Mutating a minibinder against GM16203

The target is GM16203, a protein from the melanogaster subgroup of fruit flies, or possibly one domain of it: MGKSWLYSLKKDDFPAIARALGIKLEGLVEEMRKTLSEFIDQTADEPESVAIIEALEKEYGRRPARRGESHRRRRPWVRSLDFR

The starting design is an 83-residue helical minibinder: HLTAEEREIIAILKGNIRDNIRDIRRAIRGVSSPELRREARRLARRSRRLVRQNPSIRQLARAEQRQDNMIDRLAAAIAAAAQ

A model of the two together, with the target as the first chain:
């Protein structure tokens, strides 16, 4: 199981992931990535955890496609500034 | 010599940083503080230079964190002005 998908995660993605896994993710994005990476390693032999992690990887694991388009939904307030 | 996974991580982080630069530049339009605007423009410039200079994963992750912090500050300033 690769871990590159952890780097596709933005700050705002982590609360939903924490709820899905039943763990606490706090601090800087880099710290939360590390906590998540360690959790993946610690639970690699637990089928239920692996299934959830694989589903999360599928949901968040994007190929590097068009660079701006996937972020449109996360910061819509930035676009509204164009109408001031 | 980078592995294929490391190259993929670098590409992802560069994309994140480029998207954040775009968001910072747009958010500046809604901020009246000259000092905050200058700080935000400076961060955007440094981030773009970093992306071009064969950066490590650690360098990119730290730059992304600085951008996240700046975006939070810009958002707060915009929200405060809207009251």

The site has a lysine-rich patch, a nearby helix carrying V29, E30 and R33, and a stretch around W77. The binder's first helix lays I9, I12 and L13 against target Y7, while its third helix pairs E64, D68 and D72 with the target's lysines and arginines.

Every structure and outcome here is computed rather than measured, and may be mistaken. Each mutant is built from, and compared with, the best design so far, which we call the reference.

We begin with N to Y at position 16 and D to W at position 68, which together underperform the starting design badly in silico. In the reference, binder N16 hydrogen-bonds to the backbone of target Y7 and rests against K10, while binder D68 forms a salt bridge with target R75. The mutant has no reliable pose, so we cannot tell which loss matters.

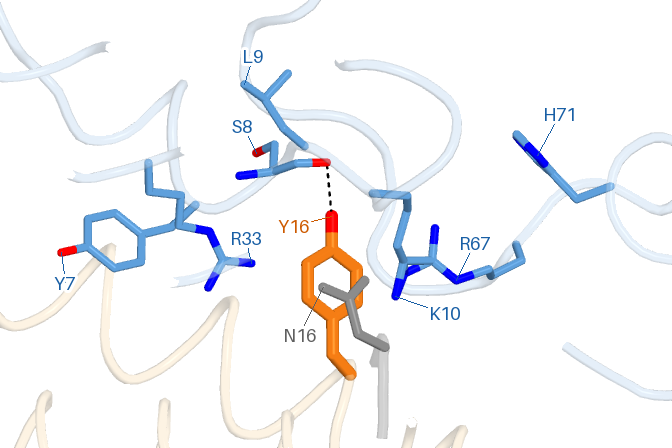
N to Y at position 16, with the old side chain gray, the new one orange and target residues, including Y7 and K10, blue. Here and below, any dashes link polar atoms that lie close in one sampled model; the text follows the consensus of the predictions, so the two can differ.

D to Q at position 19 with D to W at position 72 also underperforms. Binder D19 only grazes target R67, but D72 pairs with target K11. Losing that charge pair is a plausible cost, though the mutant's placement is too uncertain to show it.

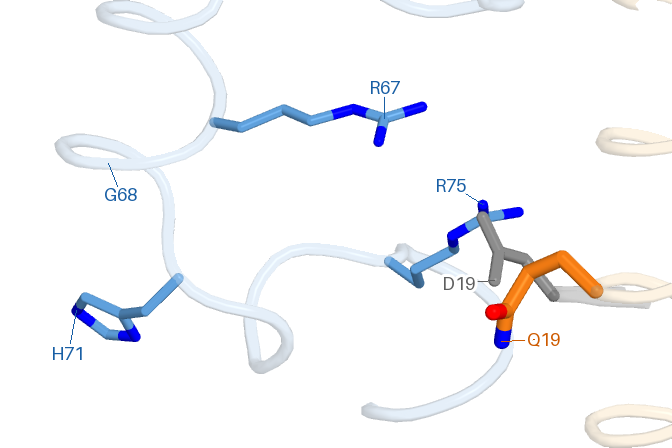
D to Q at position 19, near target R67, H71 and R75.

Next come R to A at position 58, Q to E at position 65 and D to W at position 68, and this mutant outperforms the reference in silico. All three lie in the third helix, where position 58 has no lasting target contact either way. E65 still leans on target L28, and now also touches V29 and hydrogen-bonds to its backbone. A carboxylate is well suited to the exposed backbone NH groups at the start of a helix.

W68 trades the salt bridge to target R75 for packing against K10, K11 and V29, whose hydrocarbon portions offer a good bed for a broad ring. These gains seem to outweigh the first helix's lost contacts with target K10, R75 and V78, although no single mutation can take the credit. All three are carried forward.

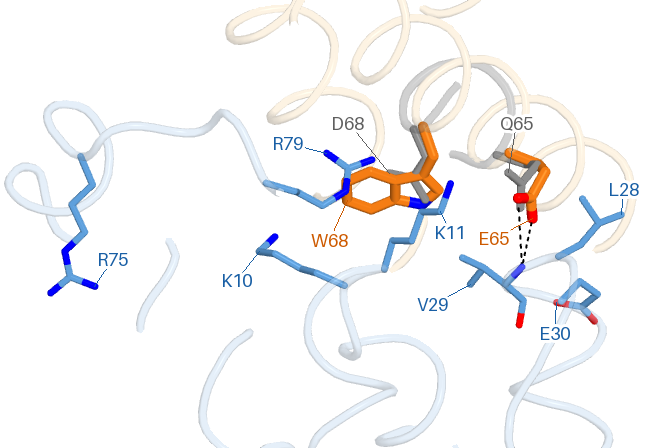
D to W at position 68 and Q to E at position 65, with target K10, K11, L28 and V29.

E to L at position 64 plus E to N at position 65 underperforms the new reference by a wide margin. Leucine cannot reproduce E64's salt bridge with target R33, and the shorter, neutral asparagine may miss the backbone of target V29. No dependable pose emerges to test either idea.

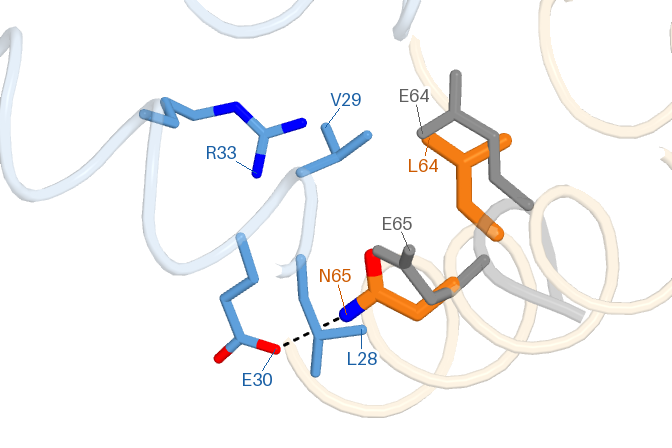
E to L at position 64 and E to N at position 65, beside target L28, V29 and R33.

Pairing N to Y at position 16 with Q to R at position 53 gives a mutant that severely underperforms. It cannot be placed with confidence. Since Q53 sits in a loop without a regular target partner, suspicion falls on the loss of N16's bond to the target backbone.

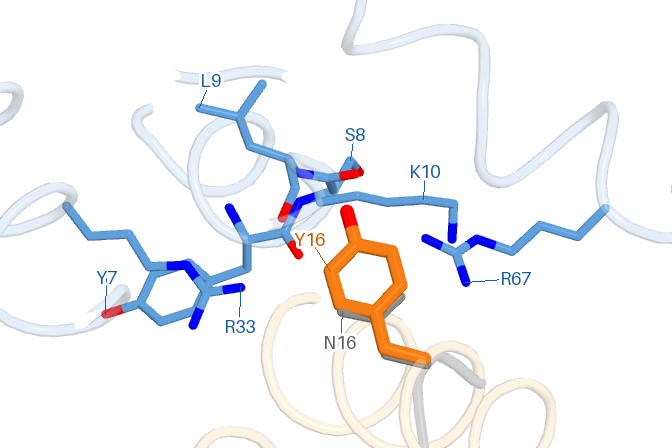
N to Y at position 16, overlaid on the reference pose near target Y7 and K10.

The combination of I to N at position 12, L to V at position 13 and N to D at position 16 also underperforms heavily. In the reference, all three residues meet target Y7, and I12 also covers target S4 and S8. Making this cluster smaller and more polar probably spoils its fit around the ring, but the mutant offers no trustworthy pose.

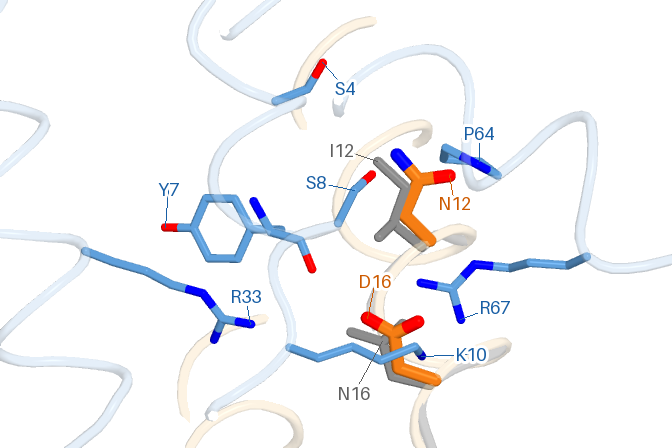
I to N at position 12 and N to D at position 16, overlaid on the reference pose near target S4, Y7 and S8.

With E to D at position 5, A to V at position 61 and D to S at position 72, the design underperforms. V61 makes fuller contact with target E30 than alanine does. However, D5 loses the hydrogen bonds to the backbone of target K3 and S4, S72 loses the K11 salt bridge, and the binder shifts so that E65 no longer packs against target V29. The shorter side chains appear to give up more than valine adds.

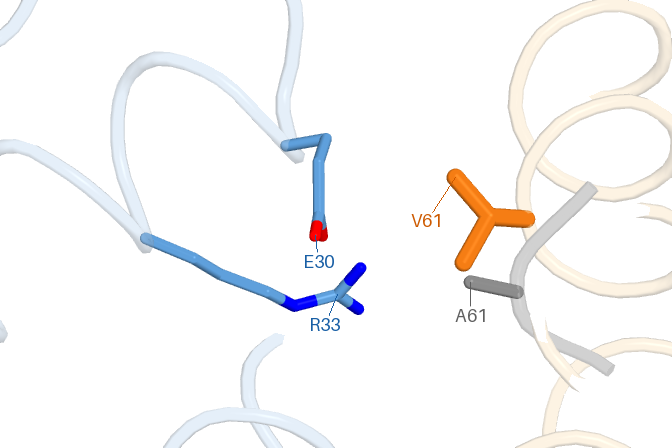
A to V at position 61, next to target E30 and R33.

E to Q at position 64 and M to Q at position 70 underperform sharply. Position 70 holds no steady contact before or after, whereas position 64 loses its salt bridge with target R33, and the binder moves. This suggests that the charge matters, though replacing methionine could also disturb the binder's own fold.

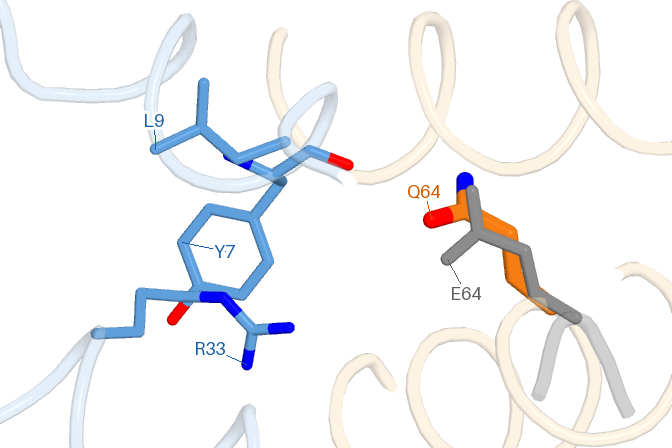
E to Q at position 64, with target Y7, L9 and R33.

A mutant carrying A to S at position 61 and A to E at position 75 outperforms the reference in silico. S61 settles against target E30, which alanine only brushes, while neither residue at position 75 engages the target consistently at this stage. As the pose adjusts, binder W68 reaches target F14 and binder I71 leaves target W77. Better seating of W68 may explain the gain. Both mutations join the reference.

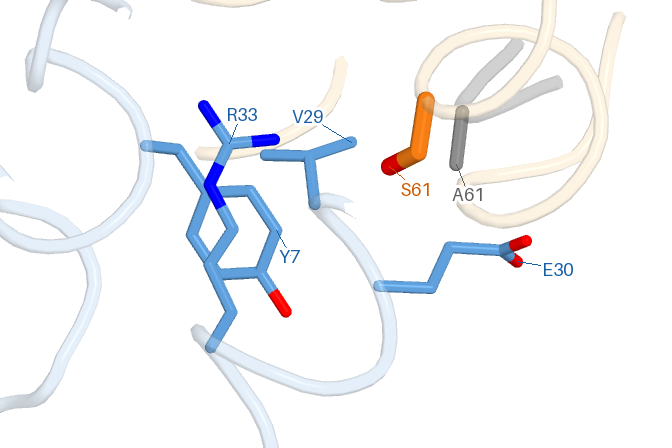
A to S at position 61, near target V29, E30 and R33.

N to Y at position 16, R to E at position 22 and E to Q at position 64 together underperform by a long way. Y16 bonds to the backbone of target S8 instead of Y7 and lies against S8 and R67, while the shifted binder loses I12's contact with target S4. E22 merely skims target R74. Q64 keeps only a hydrogen bond to target R33, and a new bond from binder S61 to that arginine apparently does not make up for the losses.

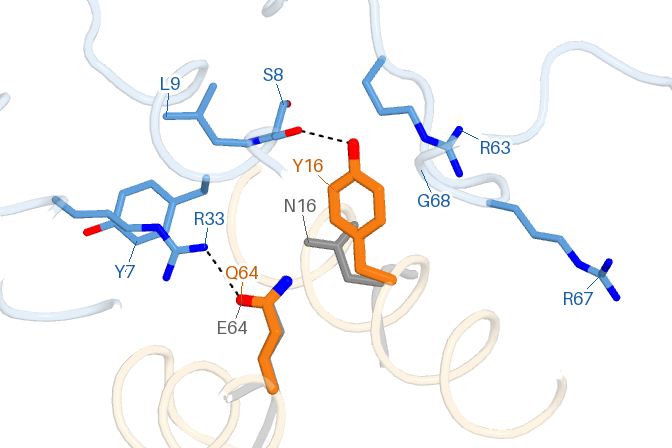
N to Y at position 16 and E to Q at position 64, with target Y7, S8, R33 and R67.

When N to Y at position 16 and E to Q at position 64 come with S to R at position 32, the mutant again underperforms greatly. Loop position 32 finds no stable partner in either form. Y16 once more moves to target S8, and hydrogen bonds from Q64 and S61 replace the salt bridge to target R33. Packing against target S4 by I12 and V29 by E65 is lost. The repeated pattern points toward the shared mutations without separating them.

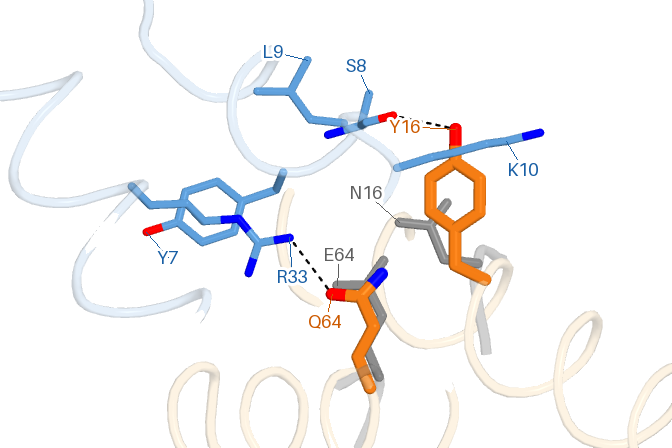
N to Y at position 16 and E to Q at position 64, among target Y7, S8, K10 and R33.

N to Y at position 16 alongside A to L at position 27 underperforms drastically. A27 has no persistent target contact in this reference, so the known contact at stake is N16's bond to target Y7. The mutant's own pose is unresolved.

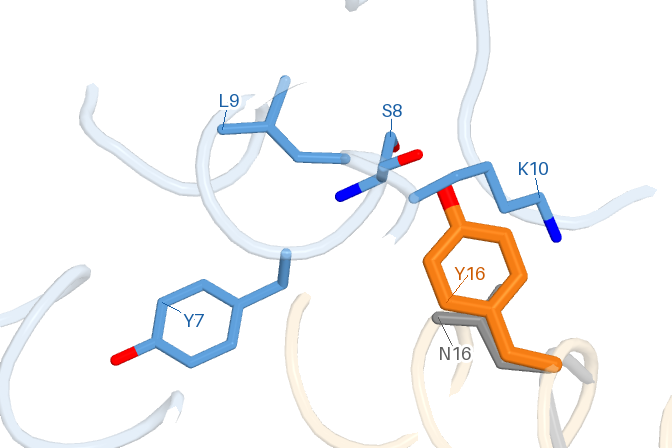
N to Y at position 16, superimposed on the reference pose beside target Y7, S8 and K10.

Combining N to Y at position 16 with N to L at position 20 likewise underperforms badly. N20 is not a regular contact in the reference, and the mutant yields no convincing pose. Tyrosine at position 16 is never tested alone, but its poor showing with such varied partners suggests that the ring is too bulky here.

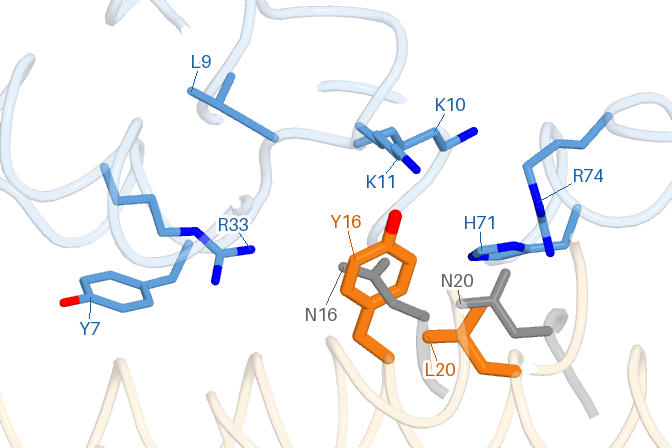
N to Y at position 16 and N to L at position 20, near target Y7, K10 and K11.

I to V at position 9 with N to D at position 16 underperforms. V9 still touches target S4 and Y7, and D16 exchanges the backbone hydrogen bond for a salt bridge with target K10. The pose changes, returning binder I71 to target W77. Aspartate lacks asparagine's hydrogen-bond donor and valine fills less space than isoleucine, so either could offset the new contacts.

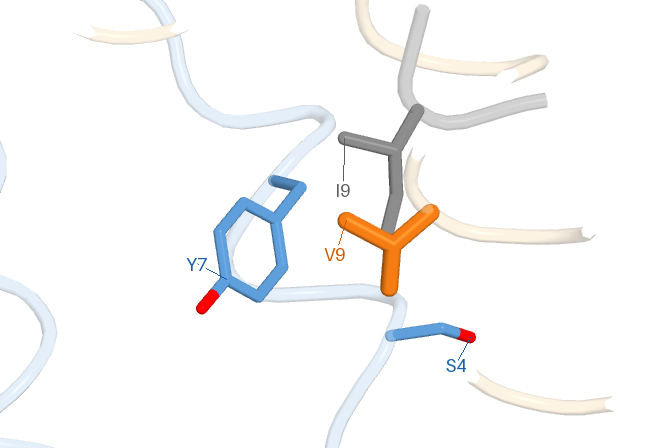
I to V at position 9, against target S4 and Y7.

I to L at position 10 and R to Q at position 62 outperform the reference in silico. Position 10 has no steady hold on the target either way. R62 packs and forms a salt bridge with target E30, whereas Q62 hydrogen-bonds to it. The binder shifts, and its E5 loses the bond to the backbone of target S4. These contacts do not readily explain the improvement. Both mutations are kept.

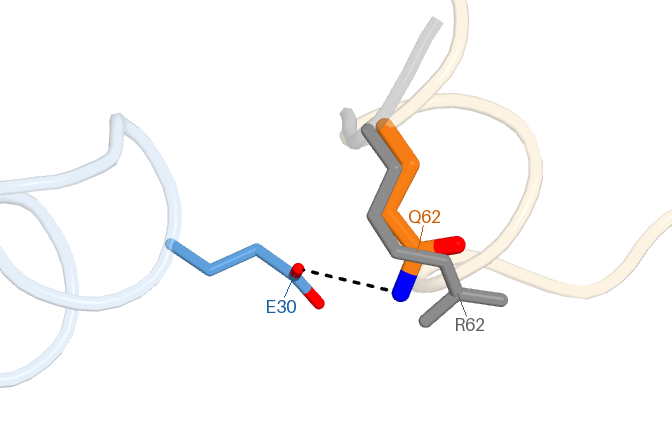
R to Q at position 62, facing target E30.

Changing E to A at position 8 and D to Y at position 23 makes the design underperform markedly. Alanine loses E8's hydrogen bond and packing with target S4. Y23, despite its ring, does not keep D23's contact with target W77, and binder R26 comes away from target L81. The first helix seems to loosen at both ends.

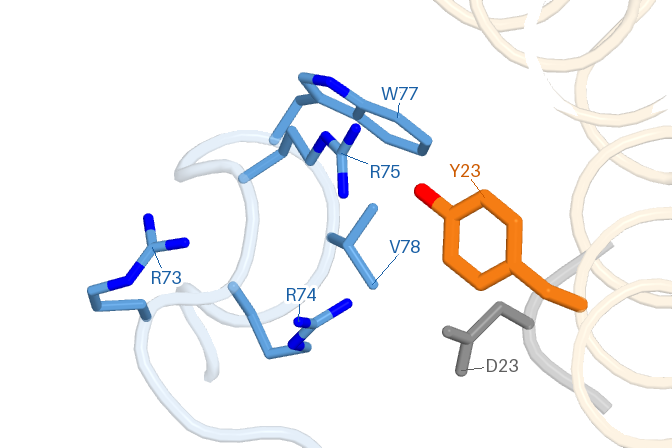
D to Y at position 23, near target R75, W77 and V78.

D to Q at position 23 with E to Q at position 75 roughly matches the reference in silico, and is not adopted. Both acids lie against target W77 in the reference. In the shifted mutant, Q23 has no lasting contact and Q75 just brushes target L81, which suggests that these particular W77 contacts are dispensable.

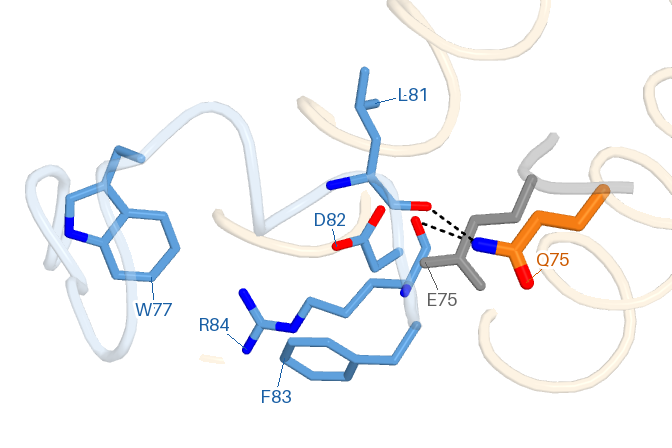
E to Q at position 75, with target W77 and L81.

The best design overall carries L10, A58, S61, Q62, E65, W68 and E75. It far outperforms the start in silico, and its interface is predicted with confidence.

Its sequence is: HLTAEEREILAILKGNIRDNIRDIRRAIRGVSSPELRREARRLARRSRRLVRQNPSIAQLSQAEERQWNMIDRLEAAIAAAAQ

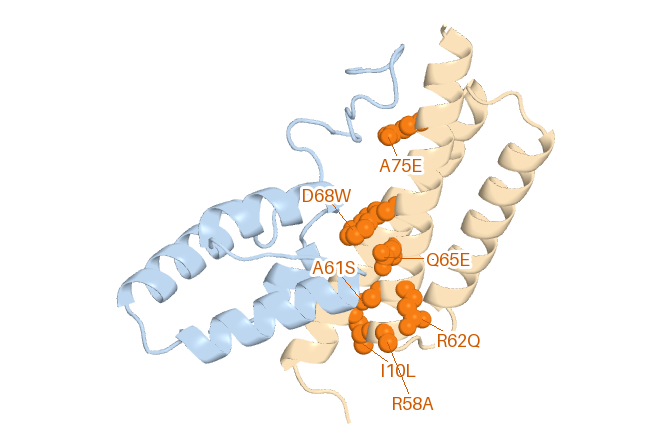
The final complex, with the target pale blue, the binder pale orange and side chains that differ from the start as orange spheres.

So what does this target want from a binder? On the first helix, the predictions favor sizeable aliphatic side chains at positions 9, 12 and 13 around target Y7, with a compact asparagine at 16 bonding to its backbone. Glutamates at 5 and 8 have the reach to meet target K3 and S4.

On the third helix, they favor acids at 64 and 72 for target R33 and K11, glutamate at 65 for the backbone of target V29, and tryptophan at 68 against target K10, K11, F14 and V29. Neutral polar residues at 61 and 62 face target E30. Binder positions 23, 26, 27 and 75 surround target W77, though 23 and 75 appear to tolerate glutamine.

The predictions argue against tyrosine at 16, removing the charge at 64 or 72, and shrinking the cluster around target Y7 or making it polar. Because the mutations always come in groups, the best-supported preferences are the recurring ones: asparagine at 16 and glutamate at 64.